Engineer: The target is an ECF-subfamily RNA polymerase sigma-70 factor from Bacteroidota, possibly a single domain of it. The site is a helical surface, and the binder is a 77-residue minibinder.

Target sequence: MSKEEEFVNLIHANQGLIYKITTIYAKEQAEQDDLYQEIVYQTWKSFDHFKKASKPSTWLYRVGMNTAITHLNKTKKQLNTLPFDQITIQFSESNDSEKEERIQMLYAQIRKLNLLDRGIIFLFLEDKSYEEIAEISGISVSNVGTRMSRIRQKLKSEMNPKSVEYGTR

Starting binder: MSLEKLVNRLKSAGSEEAVRVILLRLIYFILKKKLSKEEVRKIIEKILKFAKPRYKKFVEKFVKIFRKLANGEYISQ

Computed backbone of the complex, before any changes:
Amino acid sequence: MSKEEEFVNLIHANQGLIYKITTIYAKEQAEQDDLYQEIVYQTWKSFDHFKKASKPSTWLYRVGMNTAITHLNKTKKQLNTLPFDQITIQFSESNDSEKEERIQMLYAQIRKLNLLDRGIIFLFLEDKSYEEIAEISGISVSNVGTRMSRIRQKLKSEMNPKSVEYGTR
Amino acid sequence: MSLEKLVNRLKSAGSEEAVRVILLRLIYFILKKKLSKEEVRKIIEKILKFAKPRYKKFVEKFVKIFRKLANGEYISQ
Repeated sequence: MSKEEEFVNLIHANQGLIYKITTIYAKEQAEQDDLYQEIVYQTWKSFDHFKKASKPSTWLYRVGMNTAITHLNKTKKQLNTLPFDQITIQFSESNDSEKEERIQMLYAQIRKLNLLDRGIIFLFLEDKSYEEIAEISGISVSNVGTRMSRIRQKLKSEMNPKSVEYGTR
Repeated sequence: MSLEKLVNRLKSAGSEEAVRVILLRLIYFILKKKLSKEEVRKIIEKILKFAKPRYKKFVEKFVKIFRKLANGEYISQ
């Protein structure tokens, strides 16, 4: 099997993951499409180095997230920086089902986080352990724990202000 | 970038790396935009027509892959 065939199989098997990364780091479809293409290209560029890896998906998370953060940093440098991903999210459009609306609300709250914390909560939602998140993100396990505590508190206050279902610990 | 603009860049691609970048970006359209078998065949015809002859063997590697994708042969188990 050629290197090109192995690569295309990897991308095909991981289309969902790549799409999720684009959704976390970009709101608009055109930017998501551009980011998707850039992730595929950057994954190819490093494919030889990671073919030896025992966990191809962990490597893809790292490449995809680093690509997205780099892309967003370039875009942010070209545009005025705002404290929030703001009101444009609110005025764009939301034509999806009620379930899709709740998912978009979660993503909107996640997009308010700084770029590192965005990645951390995304990986947690992908069922990565704190040790895996630390490895992917390049920070200590202790730092992951501290950031996760802060992220959970912020998301709890924004999404379920009256809910105490998982409010302890 | 649109699919048409991307394929047209093959006419002026002057290195194997330039051709590779274009072909890798076409993976997005085949997989994510879910082009029909006929649309993929038309793209393959343009790729073979537009790519410079010196890159023919390299291009044919990707053409084989694109044909397999169009036929559904890249189904993971």

What does the site offer?

Analyst: The target presents nonpolar and aromatic residues, including Phe7, Val8, Ile11, Tyr36, Val40, Tyr41 and Trp44, among polar ones such as Glu4, Gln29, Asp33 and Gln37. The binder meets them mainly with its second and fourth helices. Every structure here, like every gain, loss or tie, is computed rather than measured.

Engineer: Do the mutations Lys32Arg and Tyr74Phe hurt binding?

Analyst: No, they are predicted to help. Arg32, on helix 2, lies against target Tyr19 and Tyr36 as lysine does. In the terminal loop, Phe74 keeps tyrosine's contact with target Asn9 and adds Val8, perhaps because a ring without a hydroxyl suits that nonpolar neighbour. Both enter the working design.

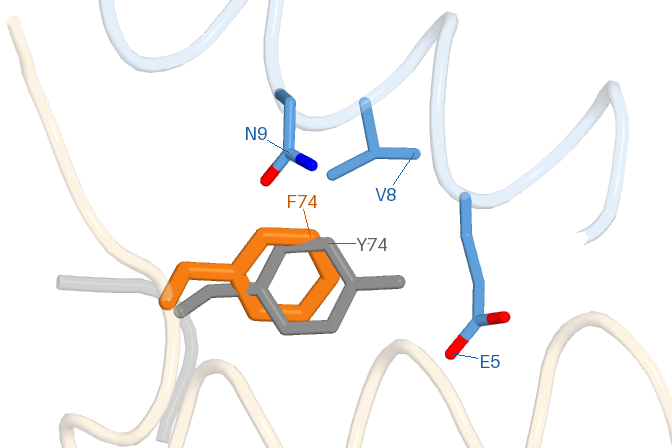
Tyr74Phe beside target Glu5, Val8 and Asn9, with the old side chain gray, the new one orange and target residues blue. Here and below, any dashes link polar atoms that lie close in one sampled model; the discussion ignores those that don't recur across predictions.

Engineer: Tell me plainly whether Leu24Met, Arg25Leu and Phe74Met help or harm.

Analyst: They harm predicted binding severely. In the working design, Leu24 rests on target Phe7 and Trp44, Arg25 on Gln37, and Phe74 on Val8 and Asn9. The variant has no reliable placement, so its contacts cannot identify a cause. It is dropped.

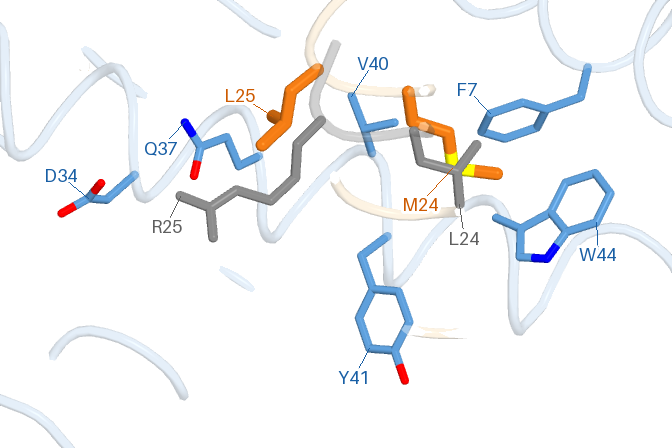
Leu24Met and Arg25Leu with target Phe7, Gln37, Tyr41 and Trp44.

Engineer: What is the effect of Arg25Lys with Tyr28Met?

Analyst: Negative, and strongly so in the prediction. Tyr28 hydrogen-bonds to target Asp33 and lies along Tyr36 and Gln37. Methionine cannot supply that hydroxyl, which may matter, but the modelled complex is too uncertain to say. Neither mutation is kept.

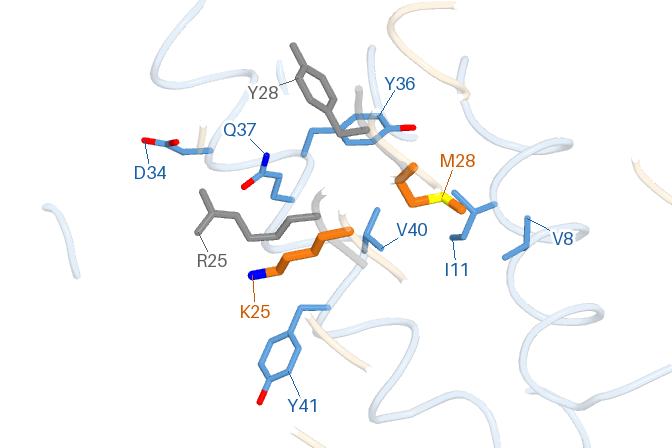
Tyr28Met and Arg25Lys with target Tyr36, Gln37 and Val40.

Engineer: Do Val21Ile, Phe62Ile and Phe74Arg favour binding or disfavour it?

Analyst: They heavily disfavour predicted binding. Val21 normally touches target Tyr41, and Phe62, on helix 4, touches Glu4. Removing two rings and putting a charge near target Val8 could be costly, though no dependable arrangement emerges to show it. The working design stands.

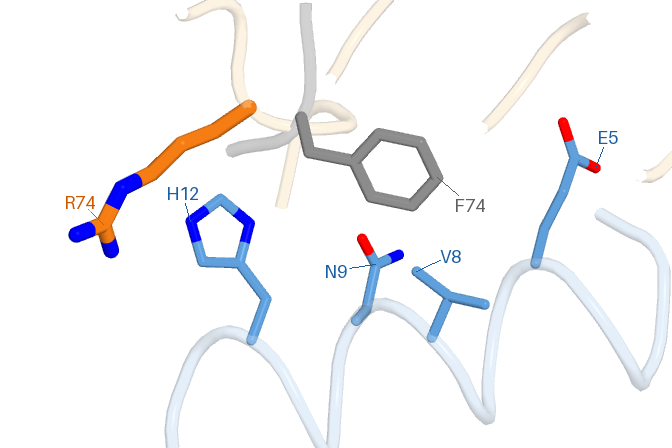
Phe74Arg with target Glu5, Val8, Asn9 and His12.

Engineer: Does the variant with Arg25Lys, Leu31Ile and Lys56Ala lose affinity?

Analyst: No, it gains predicted affinity. Lys25 retains the contact with target Gln37 and adds a salt bridge to Glu38. Residue 31 shifts from target Ile11 and His12 to His12 and Gln15, while residue 56 makes no lasting contact either way. The backbone of binder Met1 also gains a hydrogen bond to target Gln37. The credit cannot be divided, and all three carry forward.

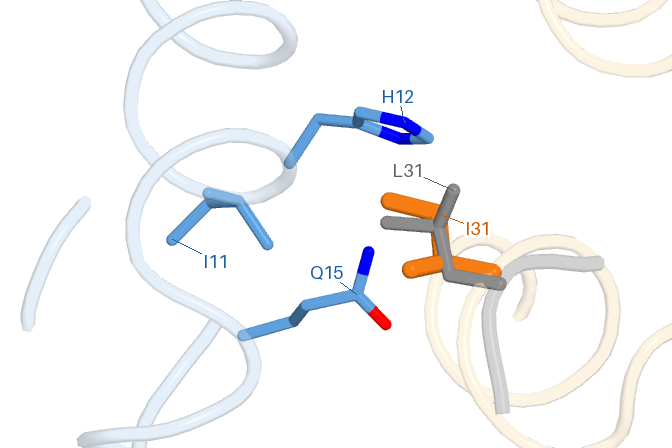
Leu31Ile with target Ile11, His12 and Gln15.

Engineer: Do Tyr28Phe, Phe58Tyr and Lys61Glu hurt binding?

Analyst: Yes, predicted binding suffers badly. Without its hydroxyl, residue 28 loses target Asp33 and moves to Phe7, Val8, Ile11 and Val40. On helix 4, Tyr58 loses a faint contact with target Glu4, and Glu61 puts a like charge near that same residue. Both the lost bond and repulsion may contribute. The set is dropped.

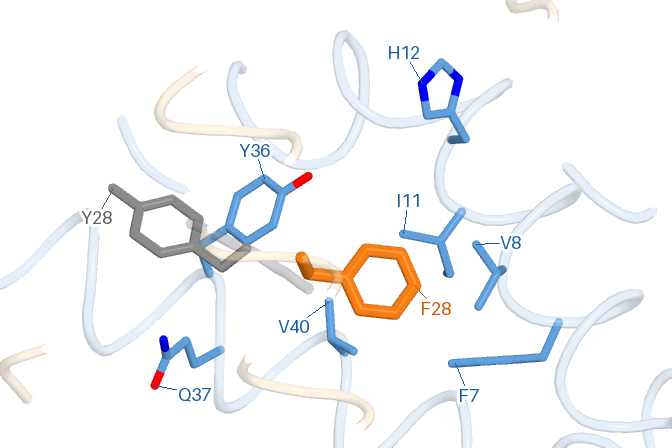
Tyr28Phe with target Phe7, Val8, Ile11 and Val40.

Engineer: Plainly, do Tyr28Met and Tyr55Phe help or harm?

Analyst: They do great harm to computed binding. Met28 trades the hydrogen bond to target Asp33 for nonpolar contact with Ile11, Tyr36 and Val40. Loop residue 55 stays off the interface. Binder Arg32 picks up target Asp33, but binder Met1 and Glu17 lose their hydrogen bonds, suggesting a wider disturbance. Neither is kept.

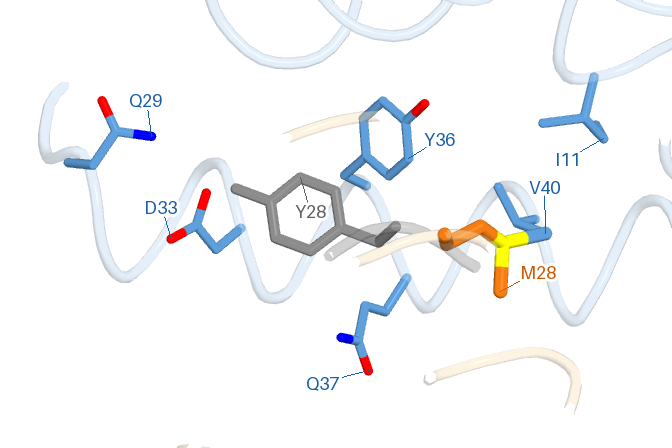
Tyr28Met with target Ile11, Asp33, Tyr36 and Val40.

Engineer: A verdict on Val21Ile, Tyr28Met and Phe50Lys?

Analyst: Negative, by the prediction. Ile21 touches target Tyr41 as valine does, and residue 50, on helix 3, has no regular target partner. Met28 leaves target Asp33 for Val8, Ile11 and Val40, while the binder's polar links to target Tyr41 and Glu38 disappear. The working design stays.

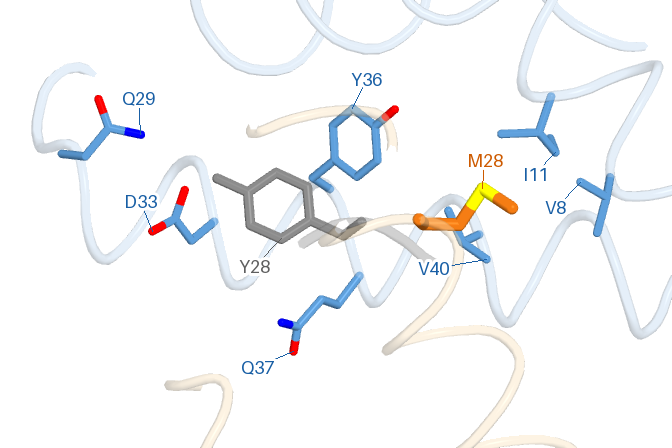
Tyr28Met with target Val8, Ile11, Asp33 and Val40.

Engineer: Do Val21Ile and Tyr28Met alone favour binding?

Analyst: They disfavour it in the model, so Phe50Lys is not needed for a loss. The larger Ile21 now reaches target Trp44 as well as Tyr41, but Met28 again gives up Asp33 for the nonpolar patch, and the same polar links vanish. The added packing apparently fails to compensate, and the pair is dropped.

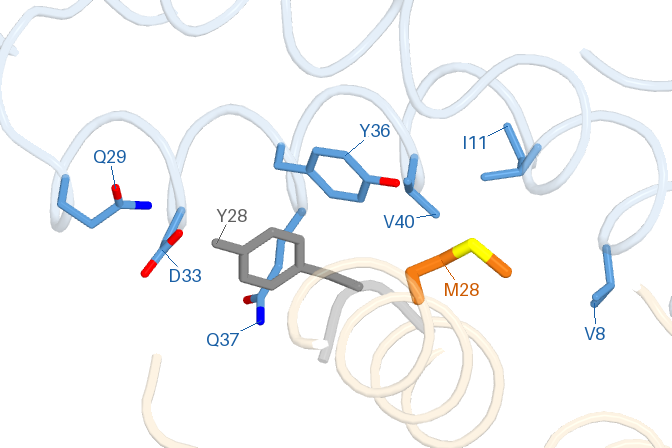
Tyr28Met with target Val8, Ile11, Tyr36 and Val40.

Engineer: Does the Glu17Asp, Leu69Lys variant lose affinity?

Analyst: No, predicted affinity is roughly preserved. The shorter Asp17 gives up a hydrogen bond to target Tyr41, while Lys69, on helix 4, exchanges packing on target Val8 for a hydrogen bond to His12. These may offset each other. The working design is unchanged.

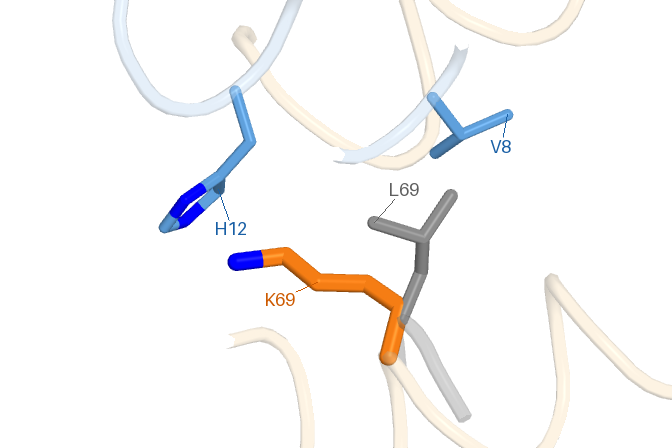
Leu69Lys with target Val8 and His12.

Engineer: Do Val21Ile, Tyr28Met and Lys33Tyr hurt binding?

Analyst: No, they improve predicted binding. Ile21 spans target Tyr41 and Trp44, and Met28 sits on Tyr36 and Val40. Where binder Lys33 only grazes the target, Tyr33 hydrogen-bonds to its Gln29 and Asp33.

Engineer: Can any one mutation take credit?

Analyst: Lys33Tyr can in this background, since it is the only difference from the unfavourable Val21Ile, Tyr28Met pair. Its hydroxyl plausibly replaces the anchor on target Asp33 that Tyr28 supplied. All three join the working design.

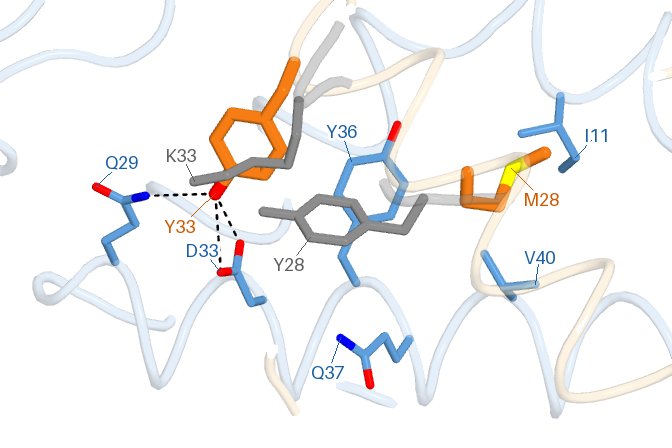
Tyr28Met and Lys33Tyr with target Gln29, Asp33, Tyr36 and Val40.

Engineer: Do Met1Arg, Ile21Val and Lys25Tyr help or harm?

Analyst: They are predicted to harm binding greatly. Arg1 loses the backbone hydrogen bonds to target Asp34 and Gln37, and Val21 keeps Tyr41 but falls short of Trp44. Tyr25 touches target Gln37 as lysine does. Binder Tyr33 also loses its bond to target Gln29, so several footholds seem to weaken together. None is kept.

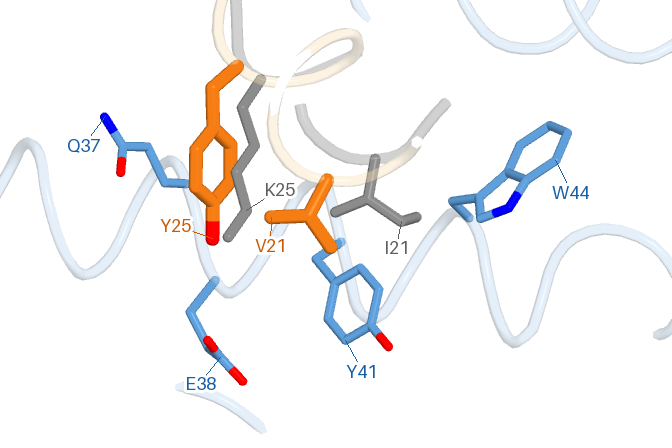
Lys25Tyr and Ile21Val with target Gln37, Tyr41 and Trp44.

Engineer: How do Ile21Thr and Leu69Ala affect binding?

Analyst: Negative, with a large predicted loss. Thr21 holds target Tyr41 but not Trp44, and Ala69 forfeits a slight contact with His12. A small polar side chain probably fits those rings less well than isoleucine, although shrinking Leu69 could matter too. Both are dropped.

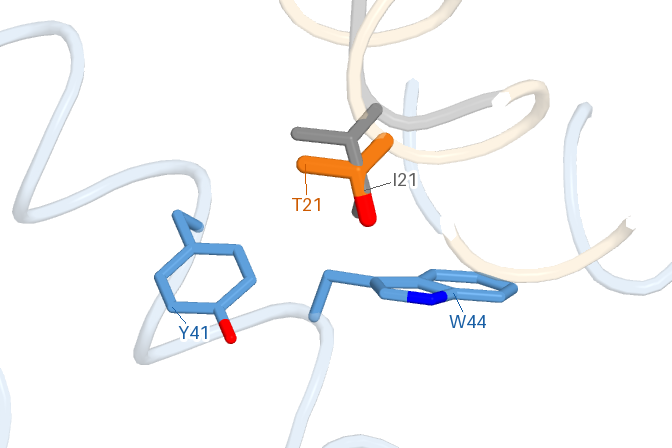
Ile21Thr with target Tyr41 and Trp44.

Engineer: Do Met28Tyr, Arg32Lys and Tyr33Lys favour binding or disfavour it?

Analyst: They disfavour modelled binding. Tyr28 regains its hydrogen bond to target Asp33, but Lys32 loses Tyr36, and Lys33 replaces hydrogen bonds to Gln29 and Asp33 with a salt bridge to Asp33. The original trio seems to grip this end less well, so the working design stands.

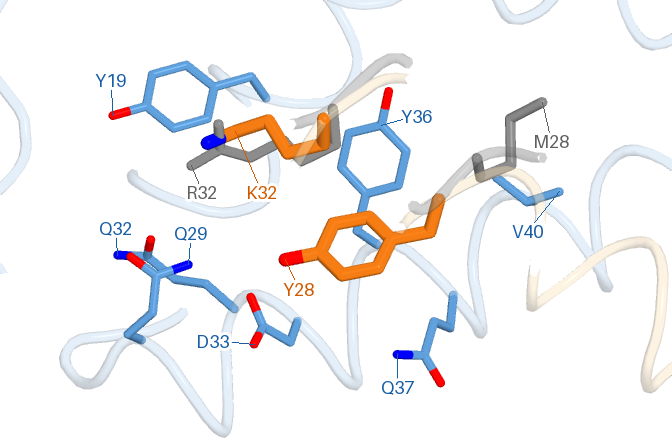
Met28Tyr and Arg32Lys with target Tyr19, Gln29, Asp33 and Tyr36.

Engineer: Does the Arg32Lys, Gln77Thr variant lose affinity?

Analyst: Yes, predicted affinity falls. Lys32 keeps target Tyr19 and Tyr36 and even adds a salt bridge to Asp33, while terminal residue 77 skims Ala13 either way. Those contacts don't explain the loss. Arginine's flat guanidinium group may suit tyrosine rings better, but that is an inference. Neither mutation is kept.

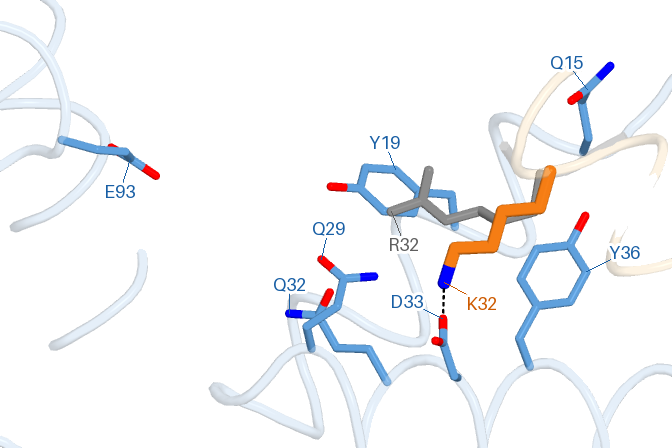
Arg32Lys with target Tyr19, Asp33 and Tyr36.

Engineer: Do Ile27Val and Arg54Glu hurt binding?

Analyst: No, they are expected to help. Val27, on helix 2, touches target Val8 as isoleucine does, and loop residue 54 remains off the interface. Elsewhere, binder Ile31 gains target Ile11, and binder Phe74 gains Glu5 and a backbone hydrogen bond to His12, though binder Met28 loses Val40. The smaller valine may let its neighbours settle, but the charge reversal could contribute too. Both carry forward.

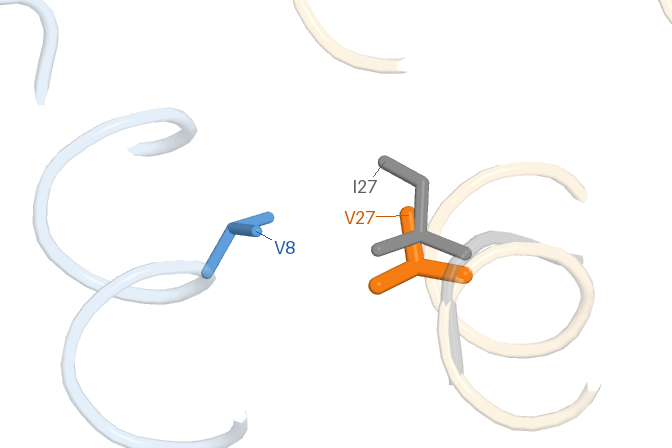
Ile27Val with target Val8.

Engineer: Plainly, do Ile43Leu and Ile75Pro help or harm?

Analyst: Neither, really, in the prediction. Residue 43, on helix 3, has no consistent target contact. In the terminal loop, Pro75 swaps a light touch on target His12 for packing on Asn9, while binder Phe74 loses its backbone bond to His12. It looks like an even trade, and the working design stays.

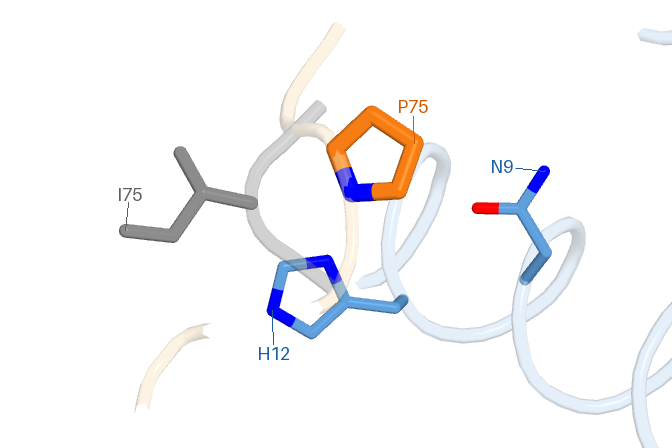
Ile75Pro with target Asn9 and His12.

Engineer: A verdict on Lys25Asn, Met28Gln and Phe29Tyr?

Analyst: Negative, by a wide predicted margin. Asn25 still meets target Gln37, but Gln28 shifts from Asp33, Tyr36 and Gln37 to Tyr36 and Val40, and Tyr29 loses faint contacts with Asp33 and Gln37. Binder Ile21 and Ile31 lose target Trp44 and Ile11, respectively. A polar amide may sit poorly against target Val40, though nothing isolates it. All three are dropped.

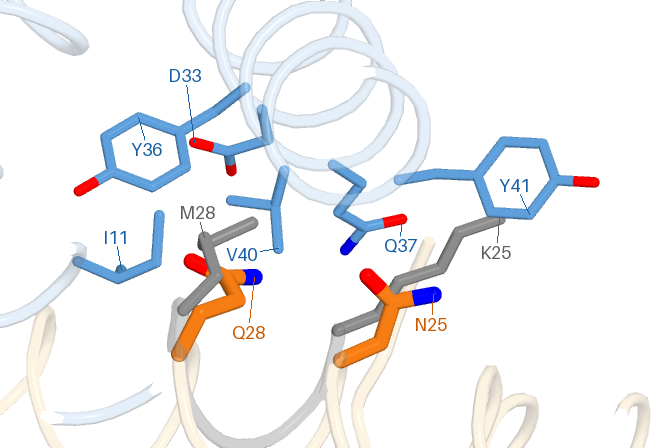
Met28Gln and Lys25Asn with target Tyr36, Gln37 and Val40.

Engineer: Which design is best overall?

Analyst: The working design completed by Ile27Val and Arg54Glu. It also carries Val21Ile, Arg25Lys, Tyr28Met, Leu31Ile, Lys32Arg, Lys33Tyr, Lys56Ala and Tyr74Phe. Its predicted binding is far better than the starting binder's, and its interface is modelled with confidence.

Final binder: MSLEKLVNRLKSAGSEEAVRIILLKLVMFIIRYKLSKEEVRKIIEKILKFAKPEYAKFVEKFVKIFRKLANGEFISQ

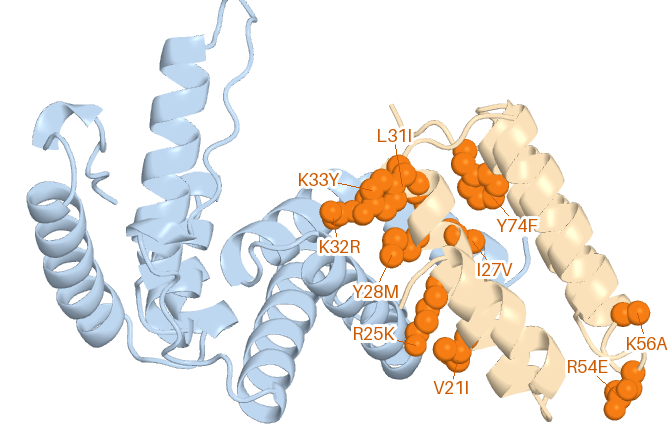
The final complex, with the target pale blue, the binder pale orange and side chains that differ from the start as orange spheres.

Engineer: So what does this target want from a binder?

Analyst: The predictions favour a nonpolar stripe along binder helix 2: Ile21 against target Tyr41 and Trp44, Leu24 against Phe7 and Trp44, Val27 against Val8, Met28 against Tyr36, and Ile31 against Ile11, His12 and Gln15. Binder Ile65, Leu69 and Phe74 also cover target Val8.

At the edges, they favour Arg32 on target Tyr19 and Tyr36, and a tyrosine that hydrogen-bonds to target Asp33. Tyr33 does that while also reaching target Gln29, and Met28 appears in an improved design only alongside it. Binder Arg20 and Lys68 pair with target Glu4 and Glu5.

The predictions argue against leaving target Asp33 without a tyrosine partner, and a salt bridge alone does not appear to substitute. More tentatively, since these mutations come in groups, they disfavour small or polar residues at binder position 21, glutamine at 28, lysine at 32, losing the ring at 74, and an acidic side chain near target Glu4.